Client: My target is a helix-turn-helix transcriptional regulator from an Acidobacteriota bacterium, possibly just one domain of it.

Target sequence: MDVTRIRQAVRSRLATLGVSQHALARALGVSQATLSLWLNGHREPPAGFEAAAMAELDVIEAAERAATEARTEALARGRADRTGEWRPGVRRKRHGREPARR

Starting nanobody: EVQLVESGGGLVQTGDSLRLSCAASGSGVGIRVMAWFRQAPGKQRELVARVNAFNDPDYADFAKVRFTISRDTAKQTVYLQMSSLRPEDTAVYYCAVRIGIFDYWGQGTQVTVSS

Here is the predicted structure of the unmutated complex.
């Protein structure tokens, strides 16, 4: 029963915040397909799933509220970039600014 | 402010082992996705290994046998144990952490493997 409540809570929060399952999956370091299976009940989520998911959603919510303008500045400085592909074998050419940098 | 400090690089010989460390500060509490990347001169940066929010590791094919990623969550530190090093492992090794929708990067540590 706790698992059904957890799934619904995470789905509800994603909808409220306008955050995609893809964005949450990237933050948790799992595939979107895996997260979808957890959230639709086809697979049991791992221990700690709710806590990890809510922690990432808290950060995303805070960043959207506090840093509408500052988000652009952080990206321009190059110390942070938006999340990209971290899977083995994925080429960075289409996402990076230059292949030799990131 | 999120800061990542890599250490443990250096010049070694073929067949040697090295352990890289990356200490993250300012990332808040919680278990984050952390990863090691590498970039050799003239090549694209490539993923070496990562550990997700549930401590599941994932490796590039070239790293599966010879390298091990691990983490000490109490210290917010991730490690890369590299064994049986080869000249083609020569690269700058970068640590990365994912927090929300942003990736943060260290400045890198040089690993040079002589033949």
């Amino acid at each position: 029963m706790d698992v059904t409540r957890i799934r619904q809570a995470v789905r509800s929060r994603l909808a409220t915040l306008g955050v995609s399952q893809h964005a949450l999956a990237r933050a948790l370091g799992v595939s979107q397909a895996t997260l979808s299976l957890w959230l639709n009940g086809h697979r049991e989520p791992p221990a700690g799933f709710e806590a990890a998911a809510m922690a990432e959603l808290d950060v995303i919510e805070a960043a959207e509220r506090a840093a509408t303008e500052a988000r652009t500045e952080a990206l321009a400085r190059g110390r942070a970039d938006r999340t990209g592909e971290w899977r083995p074998g994925v080429r960075r050419k289409r996402h990076g600014r230059e292949p030799a940098r990131r | 402010e999120v800061q990542l400090v890599e250490s443990g690089g250096g010049l070694v010989q073929t067949g040697d082992s090295l352990r890289l460390s990356c200490a993250a500060s300012g990332s808040g509490v919680g278990i984050r996705v952390m990863a090691w990347f590498r970039q050799a001169p003239g090549k694209q940066r490539e993923l070496v290994a990562r550990v997700n929010a549930f401590n599941d590791p994932d490796y590039a094919d070239f790293a599966k046998v010879r390298f091990t990623i691990s983490r000490d969550t109490a210290k917010q530190t991730v490690y890369l144990q590299m064994s049986s090093l080869r000249p083609e492992d020569t690269a700058v090794y970068y640590c990365a952490v994912r927090i929300g929708i942003f990736d943060y990067w260290g400045q890198g540590t040089q690993v040079t493997v002589s033949s």

How does the binder sit?

Consultant: Numbering runs sequentially along each chain, with no antibody scheme. The binder's CDR2 tucks F54 among target L28, V30, W38, P46, F49 and A52. In CDR1, R32 forms a salt bridge with target E56. CDR3 reaches target R26, A27, V59 and I60, and joins the framework in gripping the target's tail around W86. Every structure, gain, loss and tie here is computed rather than measured.

Client: Is binding worse or better with F54->H and D103->N?

Consultant: Much worse, by prediction, with no reliable pose. Histidine is smaller and more polar than F54, so it probably suits that hydrophobic pocket less well. CDR3's D103, which hydrogen-bonds to the target's tail, also loses its charge. Either change could be responsible.

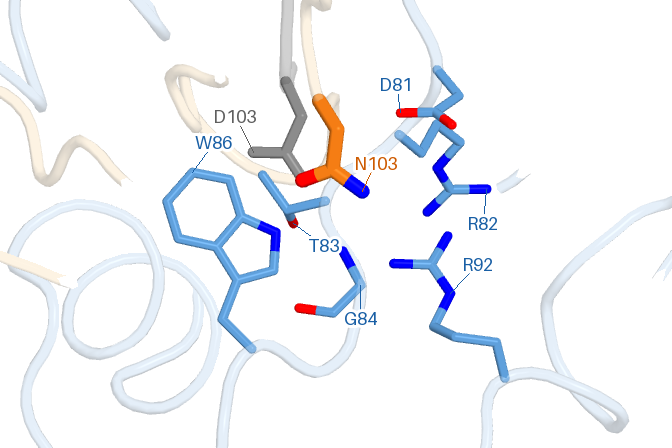
D103->N overlaid on the earlier pose near target T83, G84 and W86, with old side chains gray, new ones orange and target residues blue. Each close-up shows one of several predicted models, with close polar atoms joined by dashes; some don't hold up in repeat predictions, and the text doesn't count them.

Client: Is the mutant with N52->R and R98->L predicted to bind more strongly?

Consultant: No, far more weakly, and it finds no convincing pose. The binder's N52 hydrogen-bonds to the backbone of target G29, and its R98 to that of target R26 and G84. Arginine may be too long for the first job, and leucine's side chain cannot do the second.

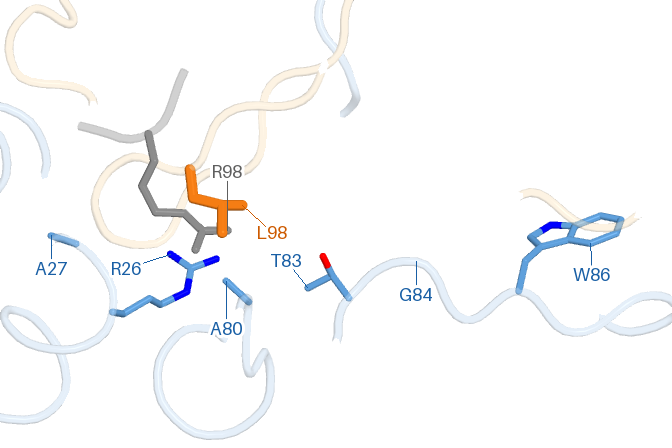
R98->L beside target R26, A27 and W86.

Client: Where does the mutant with D58->E, F102->Y and Y104->D stand against the running best?

Consultant: Ahead in the predictions, so all three changes carry forward. In the binder, D58 rests on target P88, F102 on target A80 and R82, and Y104 on target A80. Their replacements make no lasting contact, and the pose shifts. Added negative charge may suit this arginine-rich target, but the contacts don't explain the gain.

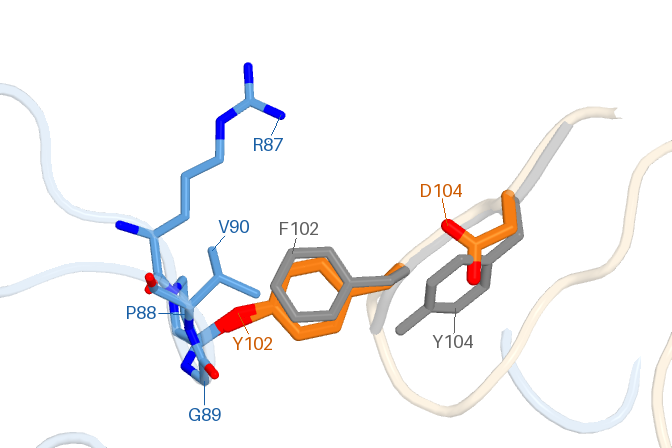
F102->Y and Y104->D near target R87 to V90, with the old binder overlaid on the new pose.

Client: Quick check on A53->F with G100->Y: gain, loss or wash?

Consultant: A large predicted loss, with no dependable pose. The binder's A53 lies against target L28, with a hydrogen bond between their backbones, while its G100 bonds through the backbone to target E56. A bulky ring at either site might disrupt that close approach.

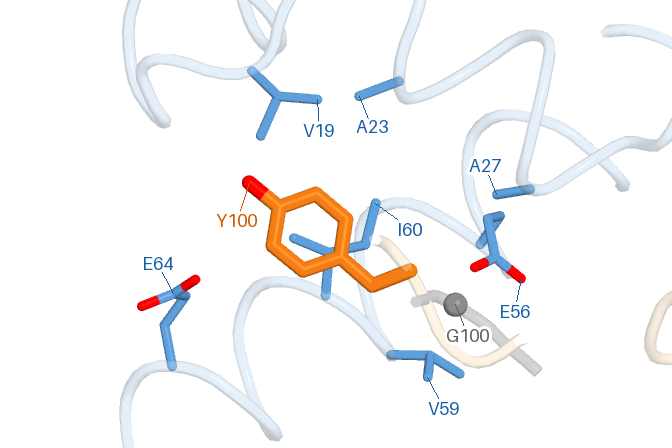
G100->Y near target A27, E56, V59 and I60.

Client: What is the expected effect of I31->V, N52->D and A53->S?

Consultant: Binding is expected to fall sharply, and no clear pose emerges. CDR1's I31 only grazes the target, so CDR2 seems the likelier cause. Aspartate lacks the amide that N52 can offer to target G29's backbone, and serine puts a polar group against target L28.

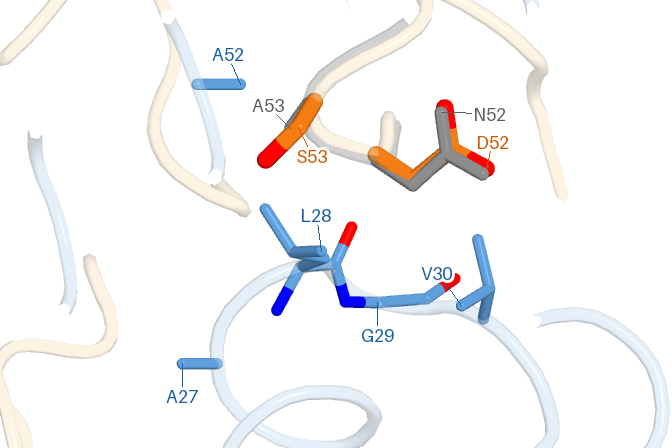
A53->S and N52->D overlaid on the earlier pose near target L28, G29 and V30.

Client: Does G100->F with D103->Y weaken or strengthen the association?

Consultant: Neither, as modelled, so the running best stays. The pose shifts, and the binder's F100 keeps the backbone bond to target E56 while nestling against target V19, A23, A27 and I60. Its Y103 gives up the salt bridge D103 makes with target R26 in the running best. The new packing may offset that loss.

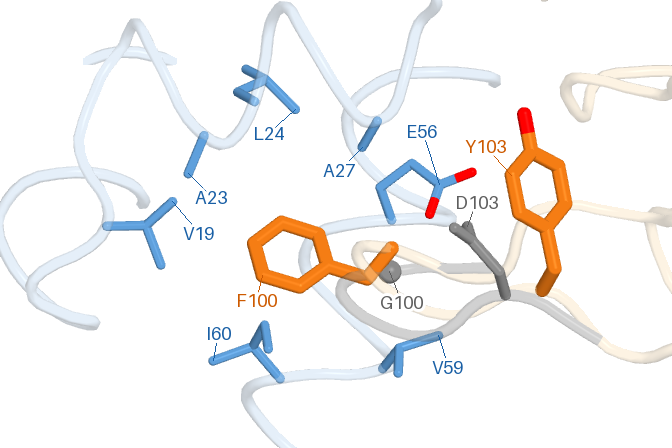
G100->F and D103->Y, with target V19, A23, A27 and I60.

Client: Is binding worse or better with V33->I, G100->S and Y102->G?

Consultant: Far worse in the model, without a credible pose. CDR1's V33 sits against target L28, where isoleucine may crowd it. Serine adds polarity near the target's hydrophobic V59 and I60, and glycine could loosen CDR3. These effects can't be separated.

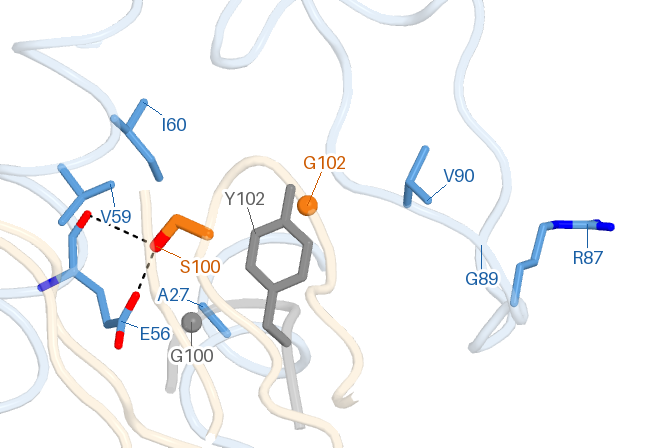
G100->S and Y102->G, with target E56, V59, I60 and R87.

Client: Does the mutant with F54->T, R98->I and G100->D appear to bind more strongly?

Consultant: No, it is predicted to bind much more weakly, with no settled pose. Threonine probably leaves F54's pocket underfilled, isoleucine lacks R98's polar reach toward target R26 and A27, and aspartate brings negative charge beside target E56.

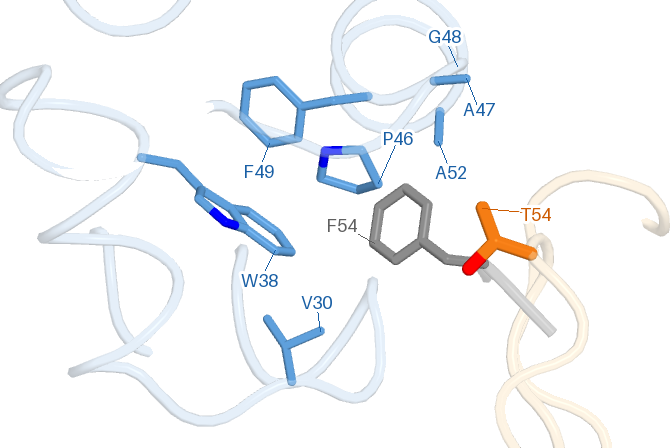
F54->T overlaid on the earlier pose among target V30, W38, P46 and F49.

Client: Where do I99->M, G100->A and I101->G leave the design?

Consultant: Far behind the running best, by prediction, and without a trustworthy pose. The binder's I99 and I101 lean on target V59 and I60, respectively. Making one more flexible and removing the other's side chain may undo that packing, though no single change can be blamed.

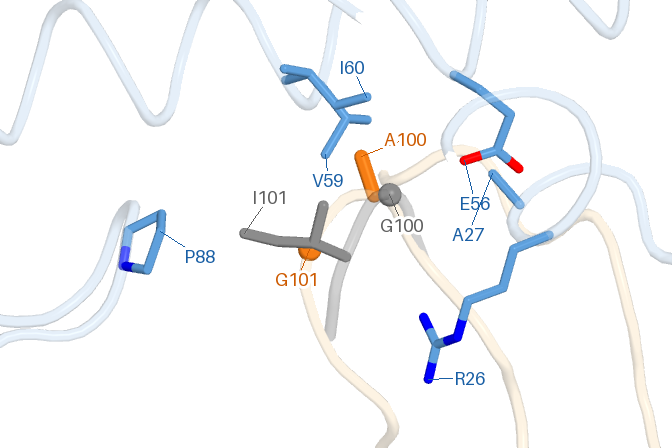
G100->A and I101->G overlaid on the earlier pose near target E56, V59 and I60.

Client: Y102->E: gain, loss or wash?

Consultant: A predicted gain, making this the running best. The pose shifts, but neither tyrosine nor glutamate holds a steady contact, so the contacts give no explanation. Longer-range attraction to the arginines in the target's tail is one possibility.

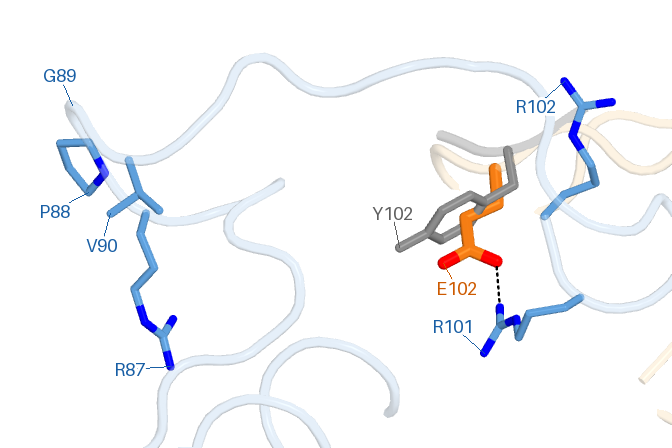
Y102->E with target R87, R101 and R102.

Client: What should I expect from R32->E?

Consultant: A steep drop in predicted binding, and no reliable pose. The binder's R32 lies against target E56 and forms a salt bridge with it. Glutamate presumably turns that attraction into repulsion, and here the loss belongs to one change alone.

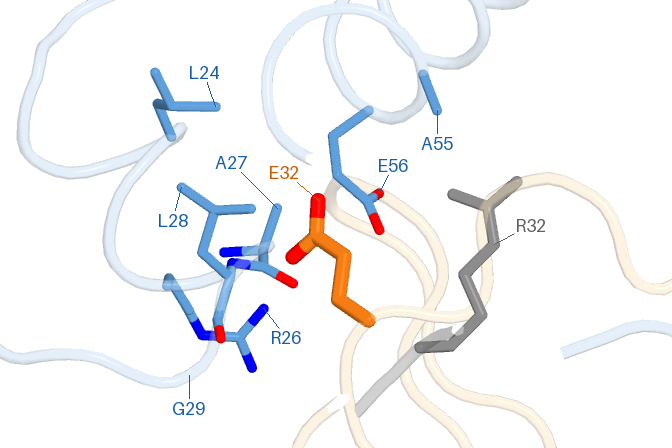
R32->E overlaid on the earlier pose near target A55 and E56.

Client: Does R98->G with G100->P weaken or strengthen the association?

Consultant: It greatly weakens it in the model. Glycine loses R98's contacts with target R26 and A27, and proline has no backbone NH to offer target E56. The pose shifts: the binder's I99 moves from target V59 to R26, while its R32 and I101 stop packing against target E56 and I60.

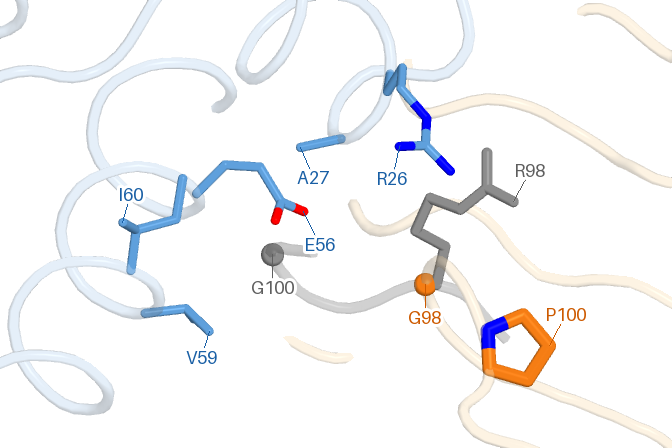
R98->G and G100->P near target R26, A27 and E56.

Client: Is binding worse or better with R98->H, I99->V and D103->R?

Consultant: Worse, as computed. The binder's H98 keeps the bond to target R26's backbone but loses the packing, and its shorter V99 only brushes target V59. Its R103 faces target R26 with like charge in place of a salt bridge. CDR2's N52 also loses its bond to target G29, which small packing gains nearby apparently don't offset.

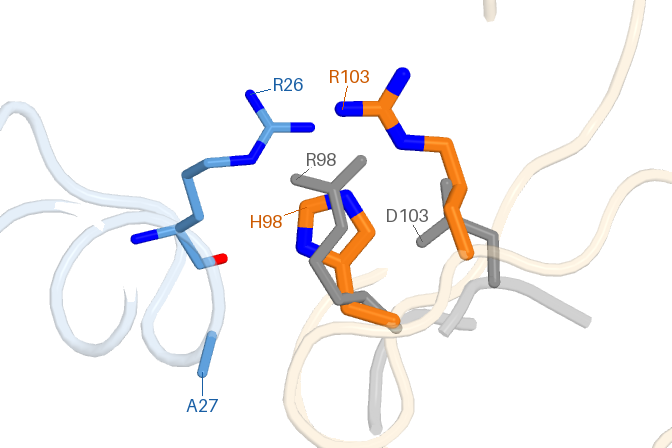
R98->H and D103->R beside target R26 and A27.

Client: Is the mutant with I31->N and G100->A predicted to bind more strongly?

Consultant: Yes, it appears to, and both changes carry forward. The binder's A100 retains the backbone bond to target E56 and adds a methyl against target V59 and I60, although its R32 and I101 lose some packing. Its N31 gives up only a glancing contact. Alanine is the plausible contributor, but it isn't tested alone.

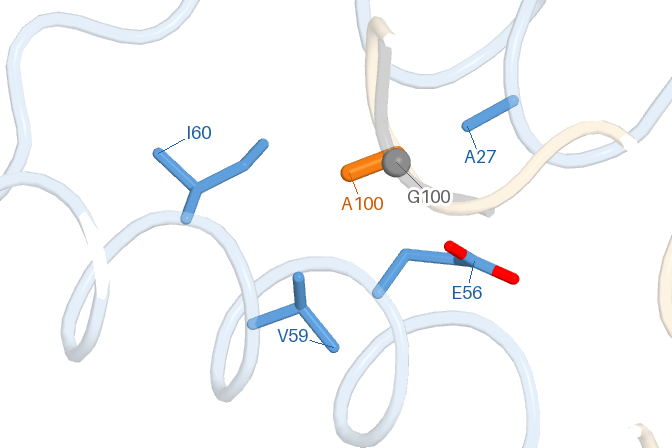
G100->A beside target E56, V59 and I60.

Client: Where does A100->T stand against the running best?

Consultant: Far behind in predicted binding. Threonine adds hydrogen bonds to target R26 and E56 and still touches target I60, but both it and the binder's I99 lose contact with target V59. Hydrophobic fit seems to matter more here than extra hydrogen bonds.

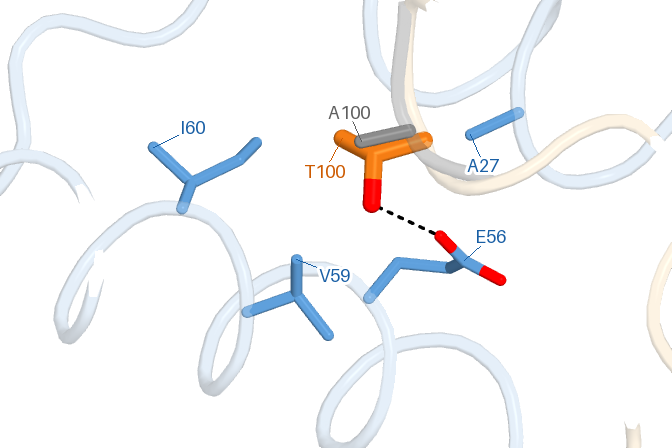
A100->T near target E56, V59 and I60, with the old binder overlaid on the new pose.

Client: And V29->L: gain, loss or wash?

Consultant: A predicted wash, so it isn't kept. Neither side chain at this CDR1 position holds on to the target. The binder's R32 regains packing against target E56, without evident benefit.

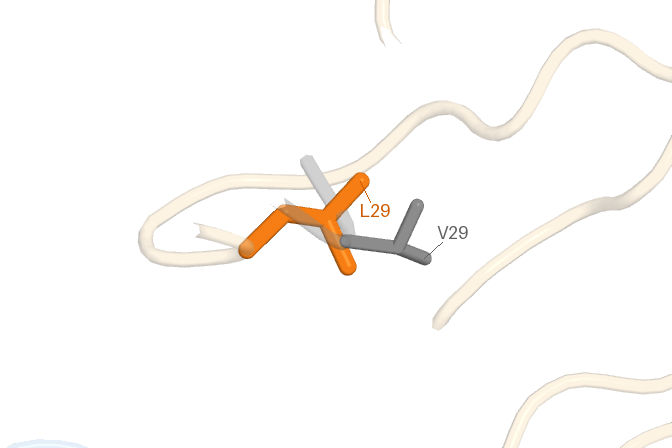
V29->L, with no target residue close enough to draw.

Client: What is the expected effect of R98->Q?

Consultant: Greatly diminished binding is expected. Glutamine removes a like-charge pairing with target R26 and hydrogen-bonds to its backbone. Yet the packing against target R26 and A27 disappears, as does the salt bridge from the binder's D103. Arginine's long side chain may organize this patch well enough to outweigh the repulsion.

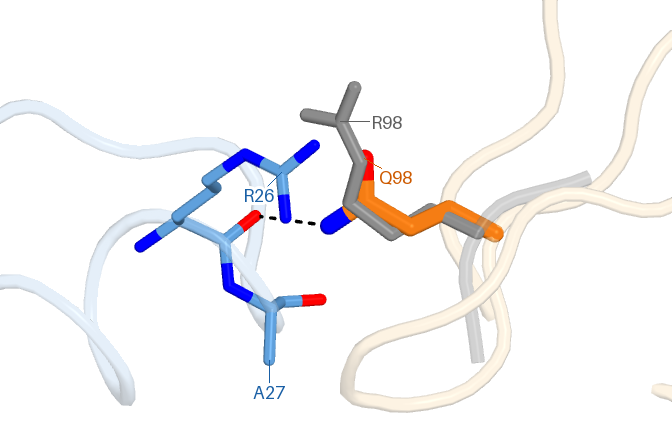
R98->Q beside target R26 and A27.

Client: Which design comes out best overall?

Consultant: The one carrying I31->N, D58->E, G100->A, F102->E and Y104->D. Its predicted binding is far better than the starting design's, with moderate confidence in the interface, which no longer includes the target's tail.

Final sequence: EVQLVESGGGLVQTGDSLRLSCAASGSGVGNRVMAWFRQAPGKQRELVARVNAFNDPEYADFAKVRFTISRDTAKQTVYLQMSSLRPEDTAVYYCAVRIAIEDDWGQGTQVTVSS

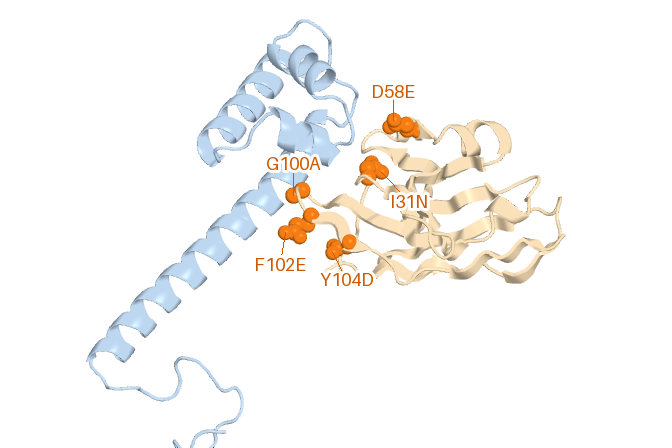
The whole final complex, with the target pale blue, the binder pale orange and side chains that differ from the start as orange spheres.

Client: So what does this target want from a binder?

Consultant: The predictions favor a positive charge at binder position 32 for target E56, and arginine at 98 against target R26 and A27. Single changes support both. They also favor alanine over threonine at binder position 100, touching target V59 and I60 with its backbone free to bond to E56. Glutamate beats tyrosine at binder position 102, for unclear reasons.

The rest is less certain, since it comes from combined changes. The favored binder keeps aromatic F54 in the pocket around target W38 and F49, compact V33 and A53 against target L28, and N52 bonding to target G29. It also keeps hydrophobic I99 on target V59 and acidic D103 opposite target R26. The models argue against placing acids beside target E56, shortening the binder's R98, or trading hydrophobic contact at target V59 for polar bonds.